# Fitting a minibinder to an Exiguobacterium group-specific protein

A phenylalanine on a target loop sits amid the contacts at this site, flanked by an arginine and an aspartate. The target is a group-specific protein from Exiguobacterium, possibly one domain of it, and the binder has 67 residues. All structures and binding effects here are computed predictions, not measurements.

Target sequence: MKLYIASRFDHTLTVRWLRDELRLRGHDLTYDWTMNDRAEDPEALRNIGLSEFEAVQQADAFVLVLPAGKSSHVELGVALATNRPIYLCMPDATYFTGPLASTFYHIGRTTPCFGTKEEWLTQIIADRSPEEQLTS

Starting binder: QSLGSLLSPADRARLEELAKMILPRMSKVPDADLETFVNLYQKYEKYITPEEFPLIAKAGAFMFEGK

That phenylalanine is the target's F9. Each design makes substitutions in the incumbent, the best binder so far, and is compared with it.

## S27->Y

What happens when a binder loop serine becomes tyrosine?

Result: The design ranks worse. S27 lies against target M35 and hydrogen-bonds to D37 through both backbone and side chain. With tyrosine, no reliable complex emerges, perhaps because the ring cannot fit.

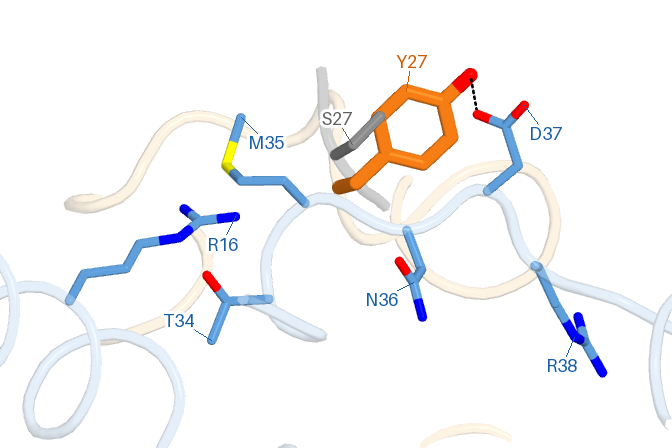
S27->Y near target M35 and D37, with the old side chain gray, the new one orange and target residues blue. Each close-up shows one of several predicted models, with close polar atoms joined by dashes; the discussion ignores those that don't recur across predictions.

## D31->S

How does serine fare in place of this helix 2 aspartate?

Result: The substitution is predicted to be damaging. D31 touches target L13 and forms a salt bridge with R16. Neutral serine cannot keep that charge pair, which may explain why the binder's placement becomes uncertain.

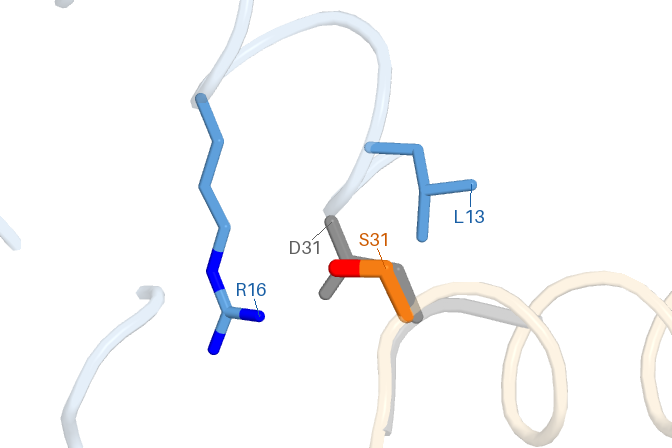
D31->S beside target L13 and R16.

## K67->R

What does arginine do at the binder's C-terminus?

Result: It ranks better, making this design the incumbent. Like lysine, it rests on target F9 and W33, pairs with E52 and E75, and hydrogen-bonds to S72. It trades a hydrogen bond to Y4 for one to the S7 backbone and adds backbone bonds with G69 and S72. Its broad guanidinium group probably suits this acidic, aromatic pocket.

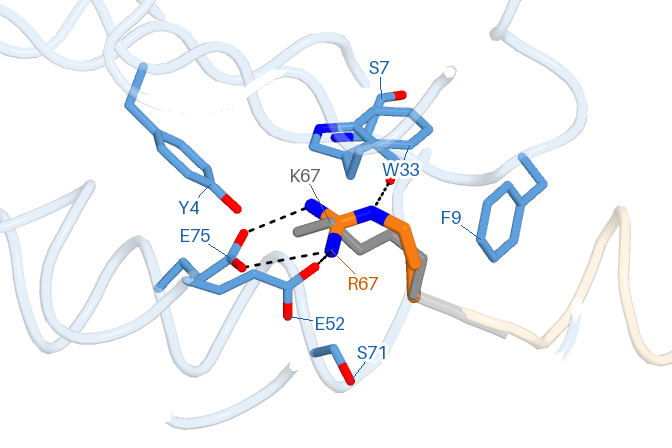
K67->R among target Y4, S7, F9, W33, E52 and E75.

## E35->W

What follows from putting tryptophan on helix 2?

Result: The substitution is predicted to be tolerated, ranking about level, so the incumbent stays. Both side chains touch only target L13, and binder R67 gains a backbone bond with target S71. The extra nonpolar surface apparently adds little.

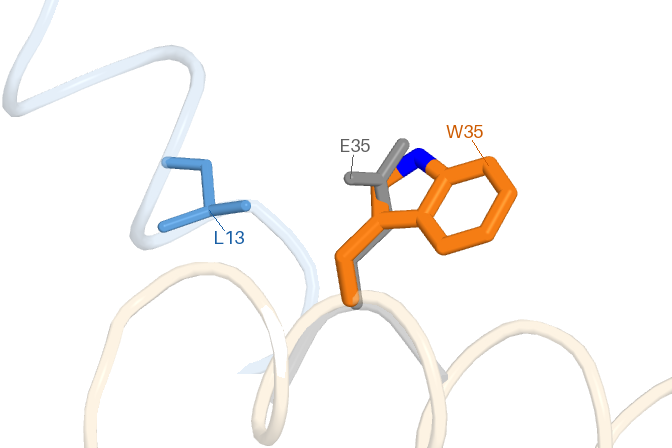
E35->W beside target L13.

## R25->H + F62->L + R67->I

How do substitutions in a loop, helix 3 and the tail combine?

Result: The design ranks far worse and cannot be placed reliably. Previously, binder R25 pairs with target D37, F62 lies against F9 and R38, and R67 reaches E52 and E75. Losing positive charges and an aromatic ring could all matter, but their shares cannot be separated here.

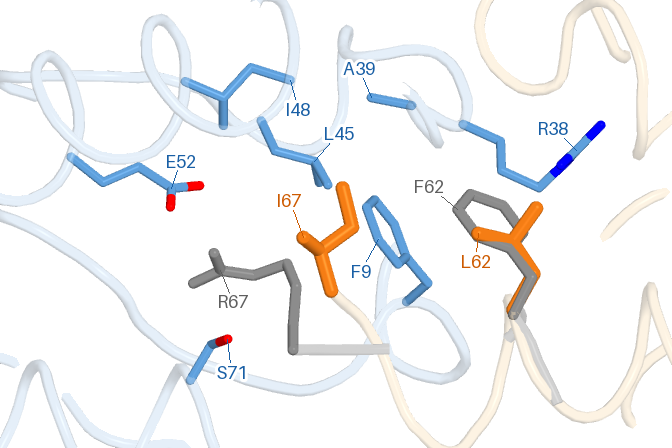
R67->I and F62->L overlaid on the earlier design's pose, near target F9, R38 and E52.

## R25->K

How does lysine compare with this loop arginine?

Result: The ranking is essentially unchanged, and the incumbent stands. Lysine keeps the salt bridge with target D37 and also packs against it, while binder R67 gains a backbone bond to target S71. Either positive side chain seems adequate.

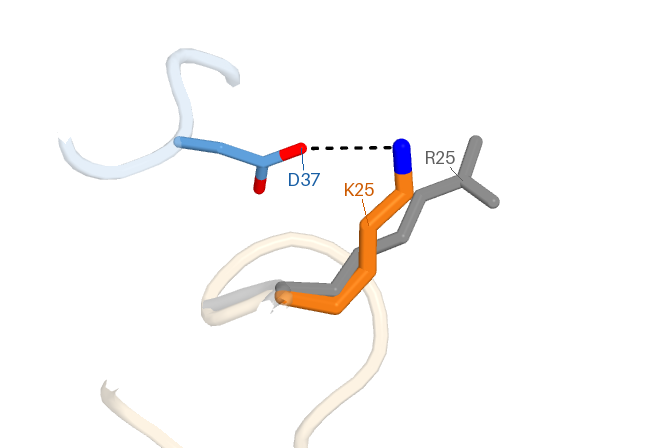
R25->K beside target D37.

## S27->Y + K58->Q + F64->H

What happens when tyrosine at 27 accompanies two helix 3 substitutions?

Result: The combination is predicted to be severely damaging, leaving no dependable model of the complex. Tyrosine already ranks worse alone. Glutamine also removes the charge that pairs binder K58 with target E40, and histidine replaces the F64 ring against target D10; neither is isolated.

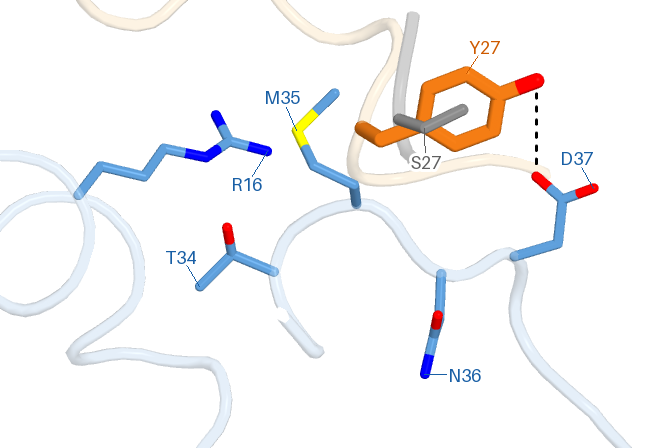
S27->Y near target T34, M35, N36 and D37.

## F64->I

What is the effect of a branched side chain here on helix 3?

Result: The design ranks worse. Isoleucine keeps the contact with target D10 and adds R8, while binder M63 gains target D10 and binder R67 bonds to target S71. These added contacts do not explain the decline.

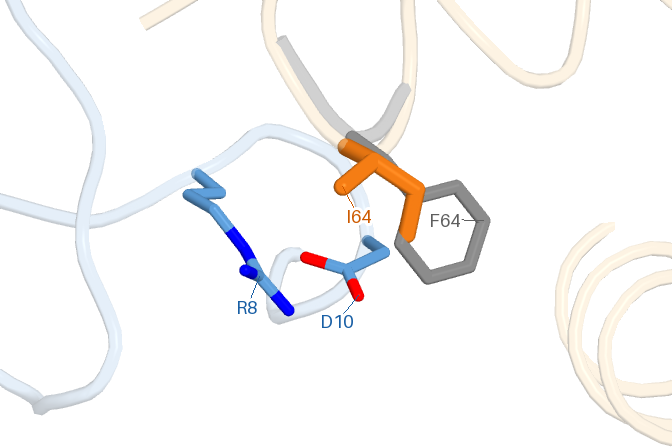
F64->I beside target R8 and D10.

## R25->K + D31->E + G66->Y

How do two charge-preserving substitutions fare alongside a tyrosine in the tail?

Result: Together they are predicted to be advantageous, and all three enter the incumbent. K25 keeps its salt bridge with target D37, and E31 keeps L13 and R16. Where glycine only grazes target R8 and F9, Y66 lies against F9 and hydrogen-bonds to the A39 backbone. Binder R67 adds backbone bonds with target K70 and S71, while binder L23 loses one to R38.

Lysine alone changes little, so tyrosine's new contacts are a plausible cause, but glutamate or the combination could be responsible.

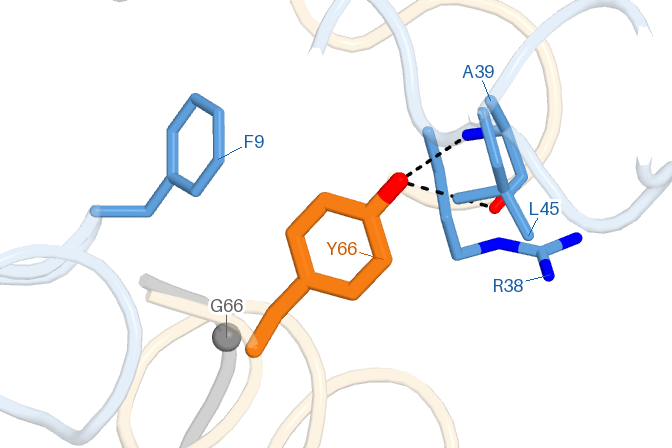
G66->Y among target F9, R38, A39 and L45.

## F62->L

What does leucine at 62 do on its own?

Result: It ranks far worse. Leucine still touches target F9 and R38, although binder L23 loses R38 and M63 gains D10. A flat ring may fit these aromatic and cationic neighbours better. This substitution could also account for part of the earlier decline in the design containing it.

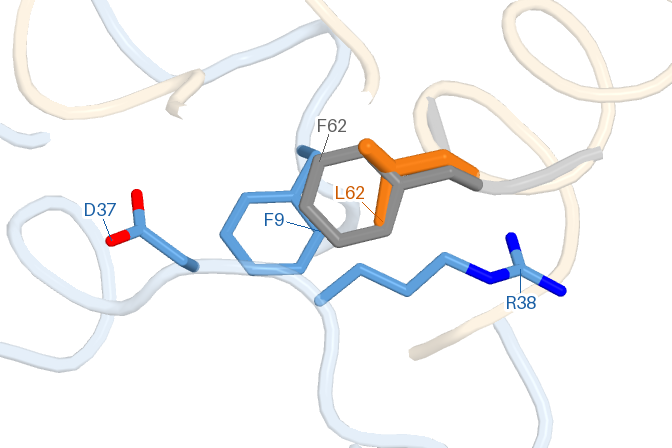
F62->L near target F9, D37 and R38.

## K58->M

This helix 3 lysine sits near both positive and negative target residues, so what does methionine do?

Result: The predicted damage is large, and the binding position becomes uncertain. K58 touches the like-charged target R38 but forms a salt bridge with E40. That attraction seems to matter more than any repulsion.

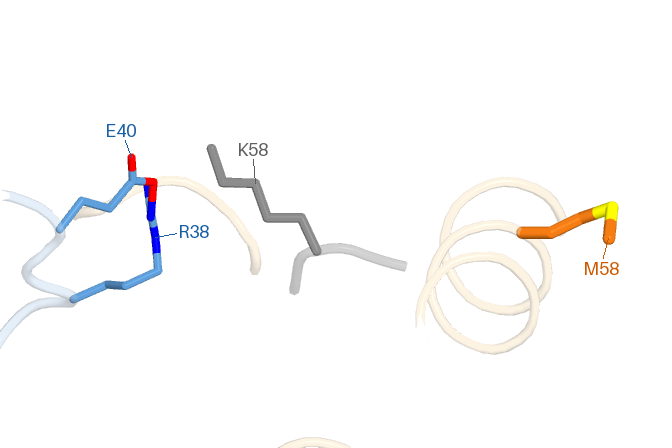
K58->M overlaid on the earlier design's pose, beside target R38 and E40.

## S27->E

How does an acid fare at this loop position?

Result: The design ranks far worse, with no trustworthy placement. Glutamate would put negative charge beside target D37, serine's hydrogen-bond partner. Since neutral tyrosine also ranks worse, size or loss of serine's precise bond may be the shared problem.

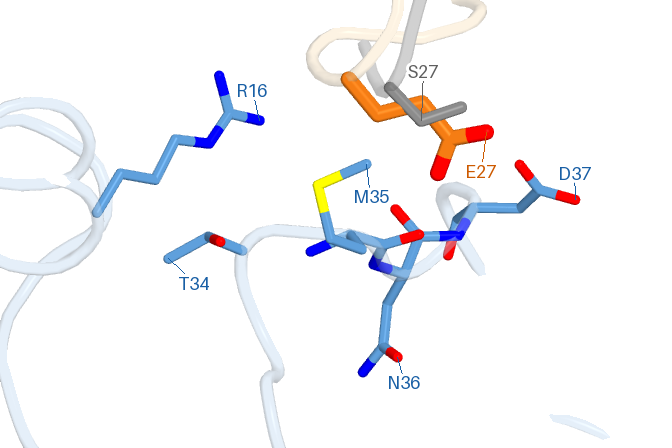
S27->E near target M35, N36 and D37.

## V38->A + F64->R + R67->K

What comes of a smaller helix 2 residue, an arginine on helix 3 and a return to terminal lysine?

Result: The set is predicted to be strongly damaging. Alanine nearly loses valine's contact with target D10. R64 forms a salt bridge with D10 but presses against the positive R8. K67 regains target Y4 but loses the E52 salt bridge and bonds to S7, G69 and K70. Lysine's earlier, lower ranking suggests it contributes, though the shares are unknown.

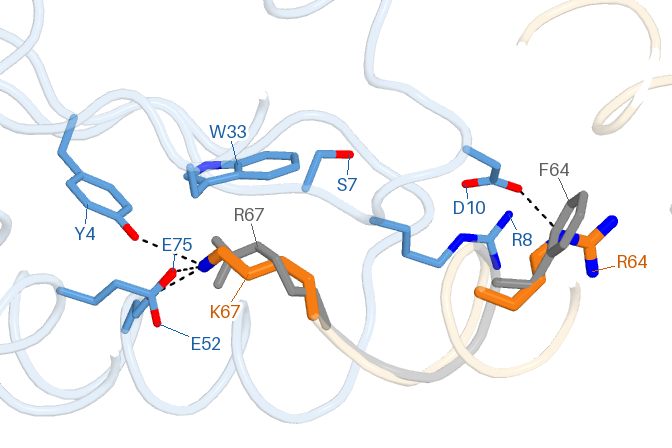
R67->K and F64->R among target R8, D10, W33, E52 and E75.

## F64->L

How does leucine do at position 64?

Result: It ranks far worse. Leucine retains target D10 and gains a backbone hydrogen bond to R8, and binder M63 picks up D10, so contacts offer no explanation. Every replacement tried here occurs in a lower-ranking design, suggesting that phenylalanine's shape matters.

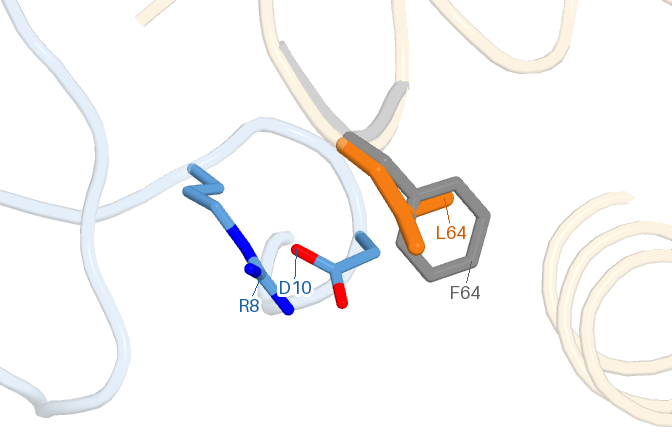
F64->L beside target R8 and D10.

## M26->F

What happens when the loop methionine becomes aromatic?

Result: The substitution is predicted to be advantageous and joins the incumbent. F26 preserves the contact with target F9 and the backbone bond to D37, and also reaches T12. The rigid ring probably fills this space more completely.

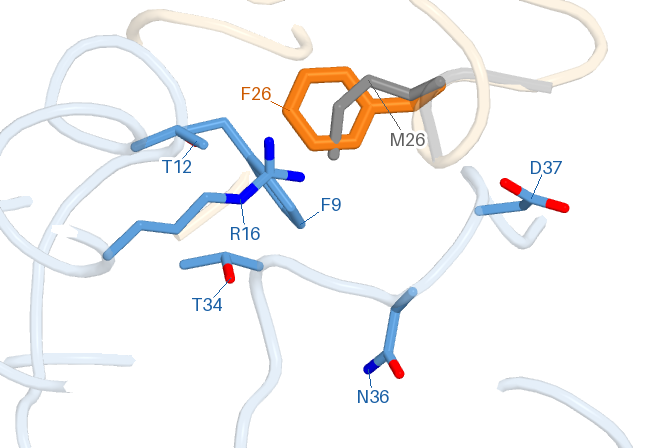
M26->F among target F9, T12 and D37.

## E31->I + M63->Q + R67->E

How do a nonpolar residue on helix 2, an amide on helix 3 and an acidic terminal side chain combine?

Result: The design ranks far worse and lacks a reliable bound arrangement. Isoleucine cannot keep the salt bridge with target R16. Glutamine makes polar a side chain that lies on target F9, at a position whose backbone bonds to F9 and D10. Glutamate would face target E52 and E75, where repulsion is likely. None is tested alone.

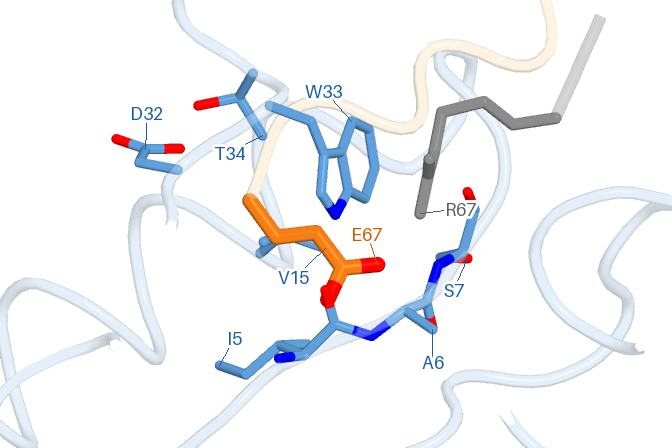
R67->E overlaid on the earlier design's pose, near target A6, S7 and W33.

## The resulting binder

The overall best design carries R25->K + M26->F + D31->E + G66->Y + K67->R. It ranks far better than the start, and its interface is predicted with confidence.

Final sequence: QSLGSLLSPADRARLEELAKMILPKFSKVPEADLETFVNLYQKYEKYITPEEFPLIAKAGAFMFEYR

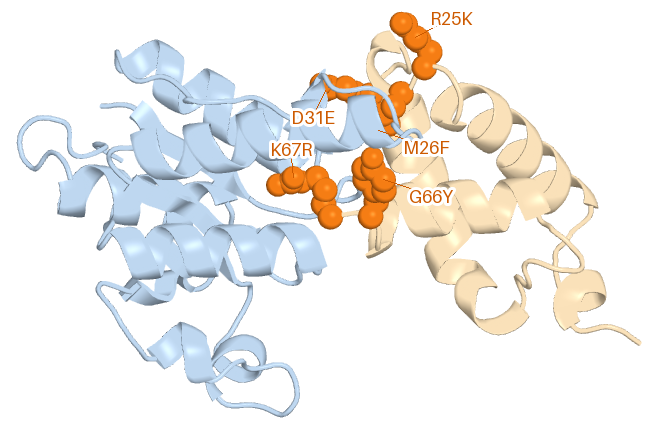
The whole final complex, with the target pale blue, the binder pale orange and side chains that differ from the start as orange spheres.

## What this target wants

The predictions favor aromatic packing around target F9, with phenylalanine at binder positions 26 and 62. M63 and Y66 also lie against F9, though neither is tested alone. Binder position 64, beside target D10, favors phenylalanine too.

They also favor matched charges: arginine at binder position 67 for target E52 and E75, lysine at 58 for E40, lysine or arginine at 25 for D37, and an acid at 31 for R16. Position 27 does best with a small serine bonding to target D37, while 35 accepts glutamate or tryptophan.

The predictions argue against enlarging binder S27, neutralizing the charges at 31 or 58, and replacing the rings at 62 or 64 with branched aliphatic side chains, even when their contacts appear to survive.